The target is a cyanobacterial diaminopimelate epimerase, possibly just one domain of it: MSARLTPRLSFHKYQGLGNDFILVDNRWQSQPCLSPEEAVALCDRRFGVGADGVIFLLPGQEGADFSMRLFNSDGSEAEMCGNGIRCLARFLQDLGIPGRDGAYQIHTLAGRIVPQ

The starting binder is a nanobody: QVQLVESGGGLVQAGGSLRLSCAASGASFTLILVTWFRQAPGKEREFVAAVLIGGGSTTYLPSVKGRFTISRDNAKNTVYLQMSSLKPEDTAVYYCGGIWIDPEEPDVINLYWGQGTQVTVSS

The predicted pose of the binder on its target:
């Protein structure tokens, strides 16, 4: 009887036009690996990591290459954030993941977004 | 390698109490956050409580607030979940999850879950 260990998360802080985000490589499952309460705690600038939100890179759905979910530092969930999508694209590049025809197709709560 | 070990589960009558422990051990690490989750058969994993290690702030699932208390012993890298006024609907496997950073890899967040400890509350 072996418990499965959750893979090590890859996170980096990224900045886009005055926002910073914790990006989490969450591709092993379709749901965020952190609860909104955990995201609030991690975003705490005094005792946590410090950020305006946590962005989860998730497996694709509905034909997209990947999905994105974003918990703001107050625990609310954003449907989409332009600075966040830009950070996610940079994160994908830093992970060494090539775009399909030079772009990424990302499912979000606001629909499909194609950052480059 | 960091490991999480939960303990303290068992069978208890409704209205009773249990204290769960989550001990983190291993090489050097900086523990950021400890979370308790639970999962009953056929249900999705449910957040229960968390403690931010640096400042000690805590957050609780509304249905357990006032009945459960999360606390920590930094000297032992151990987090406790004191459960009181237990109800049959608290029956579940309780998991401790930890988020920490290896000082040698400060840009990598590590997230691990223990094997779980069974809590059964009889009516």
């Amino acid at each position: 009887m072996s418990a499965r260990l959750t893979p090590r998360l890859s996170f980096h802080k990224y900045q886009g036009l005055g926002n910073d985000f914790i990006l989490v490589d969450n591709r092993w499952q379709s749901q965020p690996c952190l609860s909104p309460e955990e995201a609030v705690a991690l975003c705490d600038r005094r005792f946590g990591v410090g950020a305006d939100g946590v962005i989860f890179l998730l497996p694709g759905q509905e034909g997209a290459d990947f999905s994105m979910r974003l918990f703001n530092s107050d625990g609310s969930e954003a449907e989409m954030c332009g600075n966040g999508i830009r950070c996610l694209a940079r994160f994908l590049q830093d992970l060494g993941i090539p775009g399909r025809d030079g772009a990424y197709q990302i499912h979000t709560l606001a629909g499909r977004i194609v950052p480059q | 390698q960091v490991q999480l070990v939960e303990s303290g589960g068992g069978l208890v009558q409704a209205g009773g109490s249990l204290r769960l422990s989550c001990a983190a051990s291993g090489a050097s690490f900086t523990l950021i956050l400890v979370t308790w989750f639970r999962q009953a058969p056929g249900k999705e994993r449910e957040f229960v409580a968390a403690v931010l290690i640096g400042g000690g702030s805590t957050t609780y699932l509304p249905s357990v607030k006032g009945r459960f208390t999360i606390s920590r012993d930094n000297a032992k890298n151990t987090v406790y979940l004191q459960m009181s006024s237990l109800k049959p609907e608290d029956t579940a496997v309780y998991y401790c999850g930890g988020i920490w950073i290896d000082p040698e890899e400060p840009d990598v967040i590590n997230l691990y879950w223990g094997q779980g400890t069974q809590v059964t509350v009889s009516s």

The site centres on a target helix bearing Glu37, Glu38, Ala41 and Leu42, beside a strand bearing Arg8 and Leu9. The nanobody's CDR1, CDR2 and framework cover the helix, while CDR3 follows the strand. Numbering is sequential along each chain, not by antibody convention.

Every structure here is computed, and every outcome is judged from those models rather than measured. Each round makes substitutions in the baseline, the best nanobody so far; they carry forward only if the variant ranks better.

What comes of p.Ile101Asn/p.Ile109Val/p.Leu111Trp/p.Tyr112Phe? Both isoleucines meet target Phe11, and Ile109 pairs backbones with target Leu9. Leu111 sits against target Thr6, Leu9, Cys33 and Leu34, while Tyr112 grazes Thr6.

Prediction: The variant ranks worse. The pose shifts, Val109 loses the backbone bond, and Phe112 rather than Trp111 meets target Thr6. Tryptophan may be too bulky here.

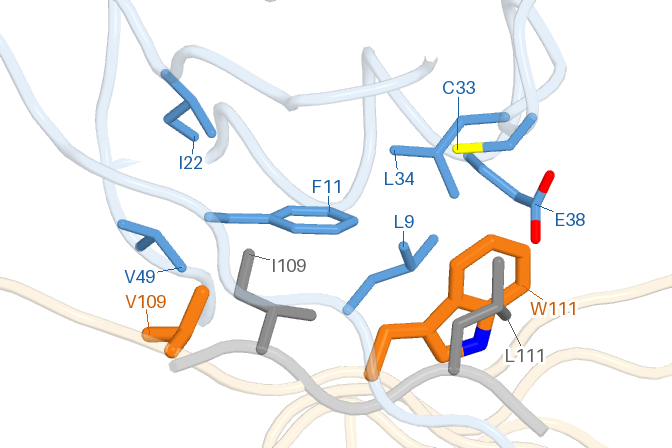
Close-up of p.Leu111Trp/p.Ile109Val, with old side chains gray, new ones orange, and target residues, including Leu9, Phe11 and Leu34, blue. These views use one predicted model apiece and draw its polar contacts as dashes; the text counts only contacts that most of the models share.

How about p.Leu33Glu/p.Leu111Phe/p.Tyr112Leu? Leu33 rests on target Glu38 and Ala41; the other two share target Thr6.

Prediction: Binding is predicted to be far worse, and no reliable pose emerges. Glutamate beside target Glu38 plausibly brings repulsion, though its effect is not isolated.

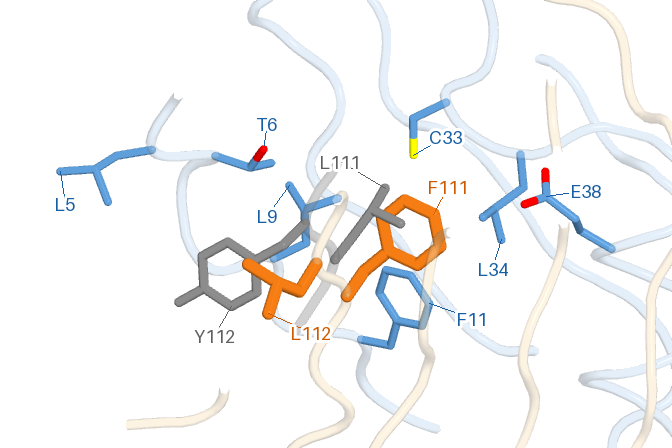
The substitutions p.Leu111Phe/p.Tyr112Leu near target Thr6, Leu9 and Leu34.

What does p.Gly54Thr/p.Gly55Leu/p.Asp107Ser/p.Ile109His do? The CDR2 glycines skim target Phe47, Asp107 skims target Phe11 and His12, and Ile109 lies along the strand.

Prediction: It ranks far worse, with no dependable placement. The loop may need glycine's backbone freedom, or histidine may fit poorly beside target Phe11.

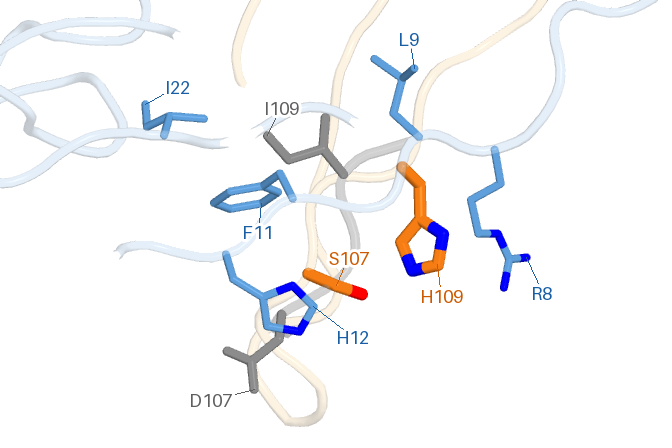
Overlaid on the baseline pose, p.Ile109His/p.Asp107Ser near target Leu9, Phe11 and His12.

Where does p.Gly54Leu/p.Ile109Gln/p.Leu111Trp land? These residues neighbour target Phe47, Phe11 and Leu34, respectively.

Prediction: Predicted affinity decreases sharply. The pose is uncertain, so added bulk at 54 and 111 and polarity at 109 all remain suspects.

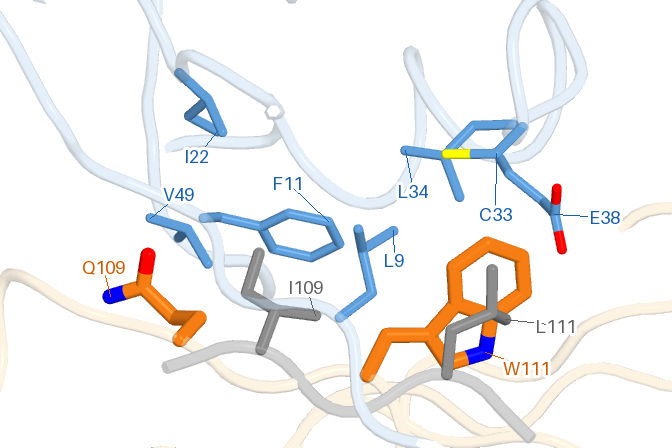
Target Leu9, Phe11 and Leu34 around p.Leu111Trp/p.Ile109Gln.

And p.Gly54Met/p.Gly55Ile/p.Tyr112Ser? The glycines only brush target Phe47, as the tyrosine does target Thr6.

Prediction: This ranks worse and lacks a convincing pose. Residues with little contact may still maintain loop shape.

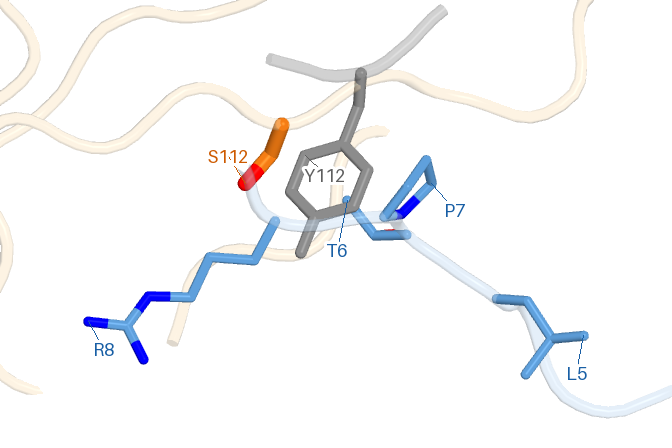
The substitution p.Tyr112Ser beside target Leu5 through Arg8.

What follows from p.Gly97Arg/p.Ile101Leu/p.Ile109Ala? Gly97 has no consistent partner, and both isoleucines reach target Phe11.

Prediction: The design ranks better and becomes the baseline. Arg97 forms a salt bridge with target Glu38 and a hydrogen bond to the backbone of target Cys33. Leu101 grazes target Val49, while Ala109 keeps the phenylalanine contact but loses the backbone bond. Arginine's reach to the acid is the likeliest benefit, although three substitutions arrive together.

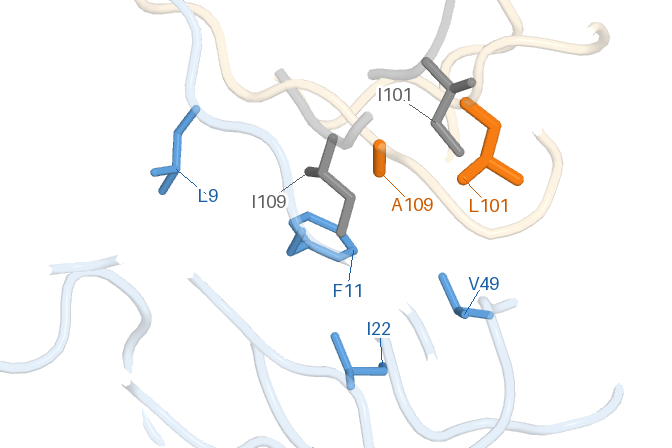
A view of p.Ile109Ala/p.Ile101Leu with target Leu9, Phe11 and Val49.

How does p.Gly54Tyr/p.Thr59Ser/p.Ile99Asp compare? Gly54 borders target Phe47, Thr59 meets target Glu37, and Ile99 covers target Phe11 and Leu42.

Prediction: It is predicted to bind far worse, and its position is unresolved. Burying aspartate against hydrophobic side chains is probably costly.

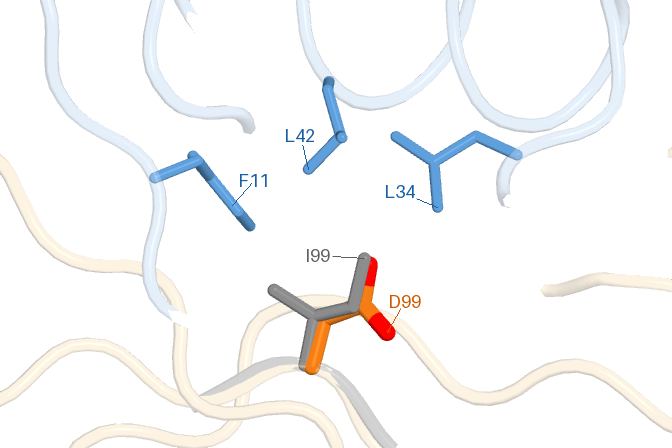
On the baseline pose, p.Ile99Asp among target Phe11, Leu34 and Leu42.

What would you expect from p.Leu33Pro/p.Leu52Gly/p.Ile99Leu/p.Val108Thr? Leu33 contacts target Glu38 and Ala41; Leu52, target Ala41, Asp44 and Phe47. Ile99 touches target Phe11 and Leu42, and Val108 brushes target Phe11 and His12.

Prediction: Predicted affinity increases, and all four carry forward. In a shifted pose, Pro33 meets target Glu37, Glu38 and Ala41, Leu99 meets Glu38, and Thr108 meets target Arg8. Nanobody Ser57 gains a hydrogen bond to target Glu37. Smaller residues at 33 and 52 may let the helix settle differently.

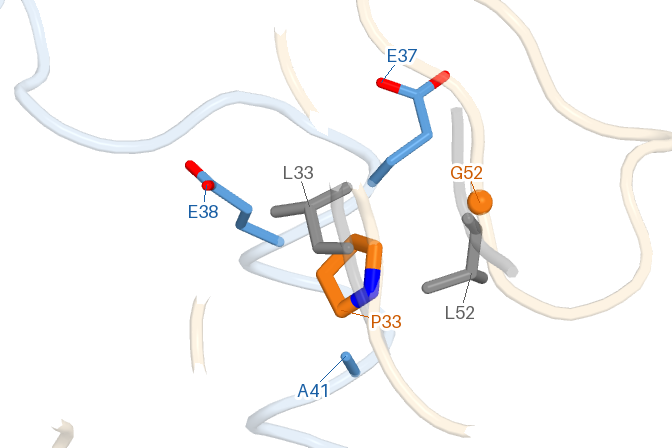
With the old binder laid onto the new pose, p.Leu33Pro/p.Leu52Gly beside target Glu37, Glu38 and Ala41.

What about p.Val51Leu/p.Leu101Met/p.Asn110Arg? Val51 grazes target Glu37, Leu101 now nestles among target Phe11, Leu42, Gly48 and Val49, and Asn110 hydrogen-bonds to target Arg8.

Prediction: The result ranks worse. Met101 loses target Phe11 and Val49, and Arg110 puts positive charge beside target Arg8. Either could outweigh the contacts gained elsewhere.

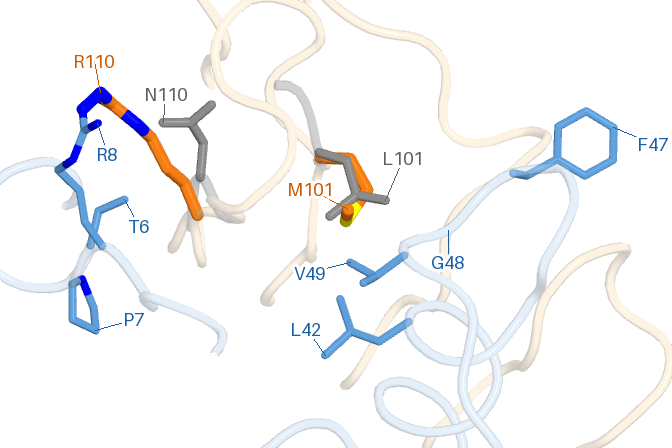
Target Arg8, Leu42 and Val49 with p.Leu101Met/p.Asn110Arg.

Which way does p.Ser28Ile/p.Gly52Asp/p.Arg97Gly/p.Leu111Phe go? Ser28 has no lasting contact, Gly52 skims target Glu37, and Arg97 bridges to target Glu38. Leu111 now pairs backbones with target Pro7 and touches target Leu9.

Prediction: It ranks far worse, without a trustworthy pose. Removing the salt bridge while adding an acid probably suits this acidic helix badly.

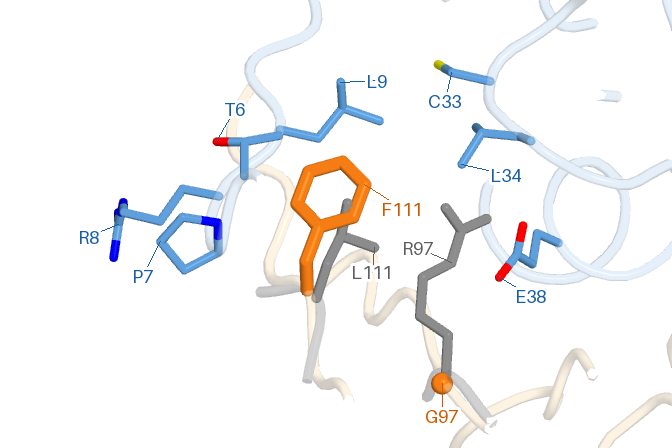
Superimposed on the baseline pose, p.Leu111Phe/p.Arg97Gly near target Pro7, Cys33 and Glu38.

How does p.Thr58Ile/p.Asp102Ser/p.Asn110Asp fare? Thr58 makes a backbone hydrogen bond to target Glu37; Asp102 brushes target Arg8, which Asn110 bonds to.

Prediction: Predicted affinity decreases. Asp110 gains a salt bridge with target Arg8, but Ile58 loses its bond and Ser102 loses contact. The new charge pair apparently cannot repay the losses.

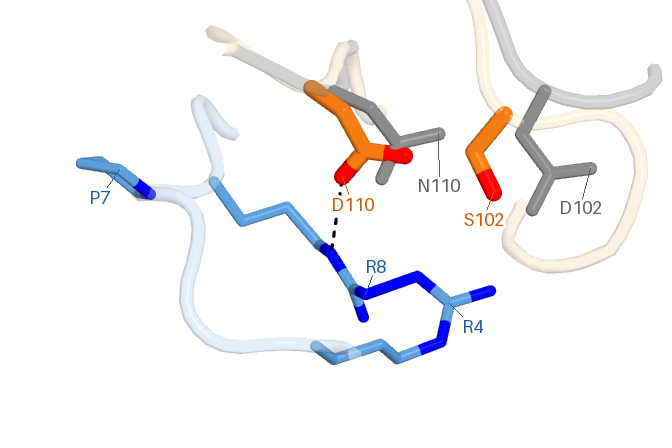
The pair p.Asn110Asp/p.Asp102Ser with target Arg4, Pro7 and Arg8.

What happens with p.Thr59Ile/p.Leu99Phe/p.Leu101Pro? Thr59 hydrogen-bonds to target Glu37, Leu99 leans on target Glu38, and Leu101 occupies the patch around target Leu42.

Prediction: Far worse binding is expected, and the models settle on no clear pose. Isoleucine lacks threonine's hydroxyl, phenylalanine may crowd the helix, and proline may distort CDR3.

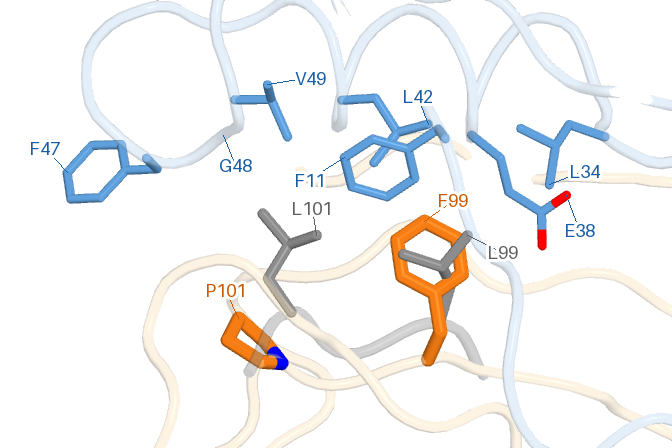
Placed on the baseline pose, p.Leu101Pro/p.Leu99Phe by target Phe11, Glu38 and Leu42.

What of p.Thr35Lys/p.Ser57His/p.Asp102Gly? Thr35 and Ser57 hydrogen-bond to target Glu38 and Glu37, respectively, and Asp102 lightly touches target Arg8.

Prediction: The variant ranks far worse, leaving its contacts uncertain. Lysine offers complementary charge, but these positions may have room only for short donors.

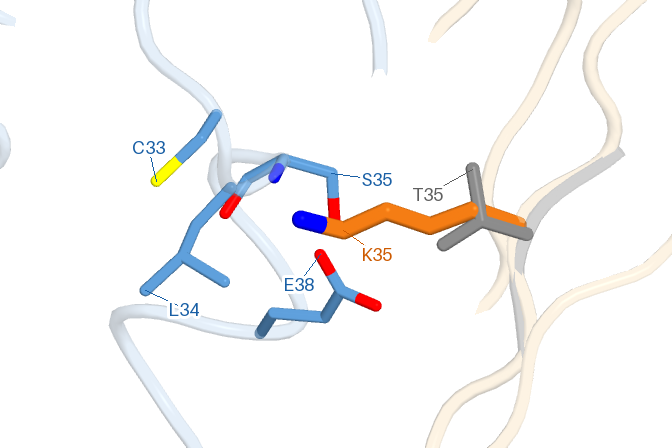
Target Cys33, Ser35 and Glu38 with p.Thr35Lys, overlaid on the baseline pose.

Where would you place p.Leu99Pro/p.Asp107Leu/p.Asn110Gln/p.Leu111Phe? Leu99 touches target Glu38; the others hydrogen-bond to target Phe11, Arg8 and Pro7, in that order.

Prediction: Predicted affinity decreases greatly. Leu107 adds packing against target Phe11, Lys13 and Val49, yet Gln110 and Phe111 lose their hydrogen bonds. Proline may disturb the loop, though the contacts alone do not explain so large a drop.

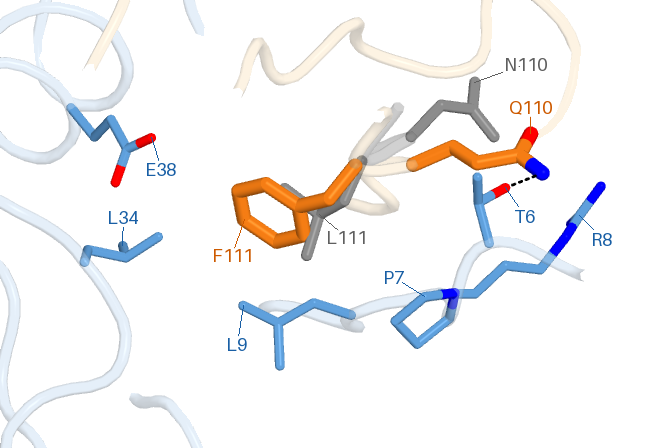
A view of p.Leu111Phe/p.Asn110Gln with target Pro7, Arg8 and Leu34.

What results from p.Ile53Thr/p.Trp100Glu/p.Leu111Phe? Ile53 grazes target Ala41, Trp100 has no regular partner, and Leu111 meets target Pro7 and Leu9.

Prediction: This is predicted to bind better and becomes the baseline. Phe111 keeps the backbone bond to target Pro7 and lies against target Pro7, Leu9 and Leu34; Thr53 and Glu100 make no stable contact. The ring may fill this patch more fully, but it also appears in three poorly ranked variants, so its companions seem to matter.

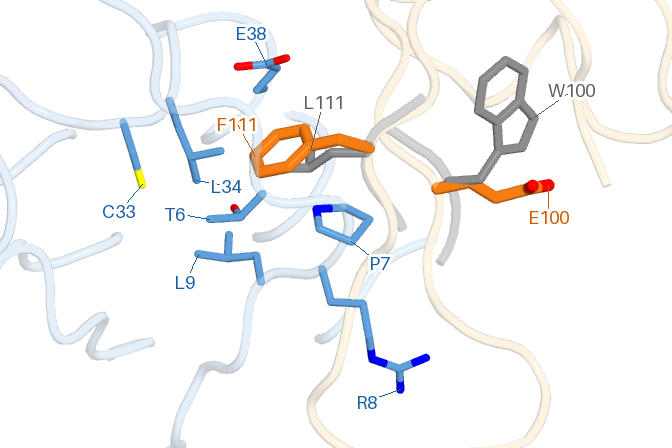
Target Pro7, Leu9 and Leu34 with p.Leu111Phe/p.Trp100Glu.

How does p.Ser57Leu/p.Arg97Gly/p.Ala109Leu turn out? Ser57 bonds to target Glu37, Arg97 to target Cys33 and Glu38, and Ala109 now pairs backbones with target Leu9.

Prediction: It ranks far worse and cannot be placed reliably. Removing a partner from each target glutamate is the likely cause.

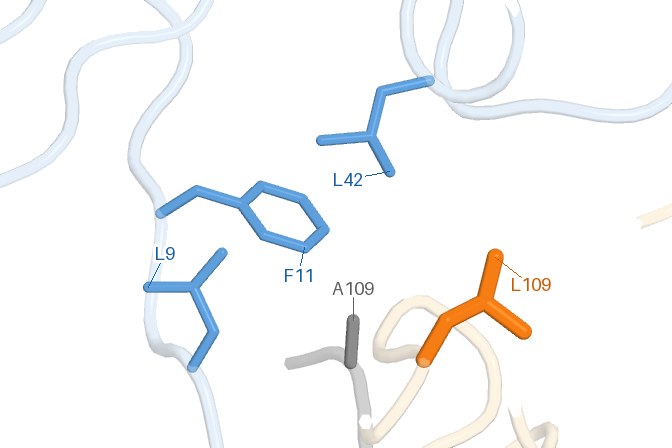
Laid onto the baseline pose, p.Ala109Leu near target Leu9, Phe11 and Leu42.

The best design combines the substitutions of rounds six, eight and fifteen, and ranks far better than the start, with a confidently modelled interface: QVQLVESGGGLVQAGGSLRLSCAASGASFTLIPVTWFRQAPGKEREFVAAVGTGGGSTTYLPSVKGRFTISRDNAKNTVYLQMSSLKPEDTAVYYCRGLELDPEEPDTANFYWGQGTQVTVSS

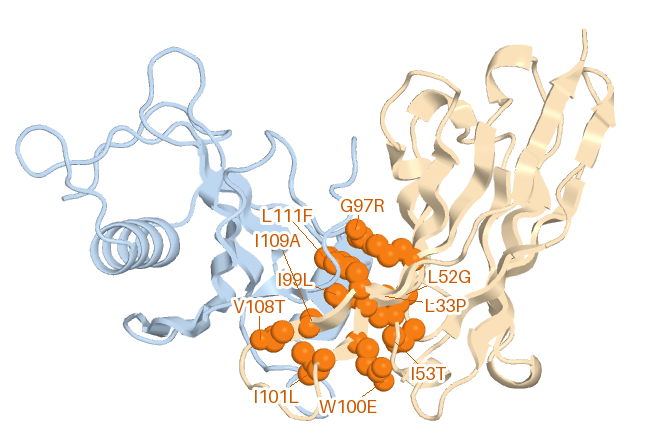
The final complex, with the target pale blue, the nanobody pale orange, and side chains that differ from the start as orange spheres.

So what does this target want? At its acidic helix, the predictions favor arginine at nanobody position 97 and short hydroxyl donors: Thr35 for target Glu38, and Ser57 and Thr59 for target Glu37, backed by Thr58's backbone bond. Compact Pro33 and Gly52 accompany this fit.

In CDR3, they favor leucines at 99 and 101 over the patch around target Leu42, and phenylalanine at 111 against target Leu9 and Leu34. Nanobody positions 107, 109 and 111 pair backbones with target Phe11, Leu9 and Pro7.

They disfavor acids facing the helix, positive charge beside target Arg8, bulky replacements for the short donors or glycines 54 and 55, tryptophan at 111, and proline at 99 or 101. Because every round combines substitutions, each preference remains an inference.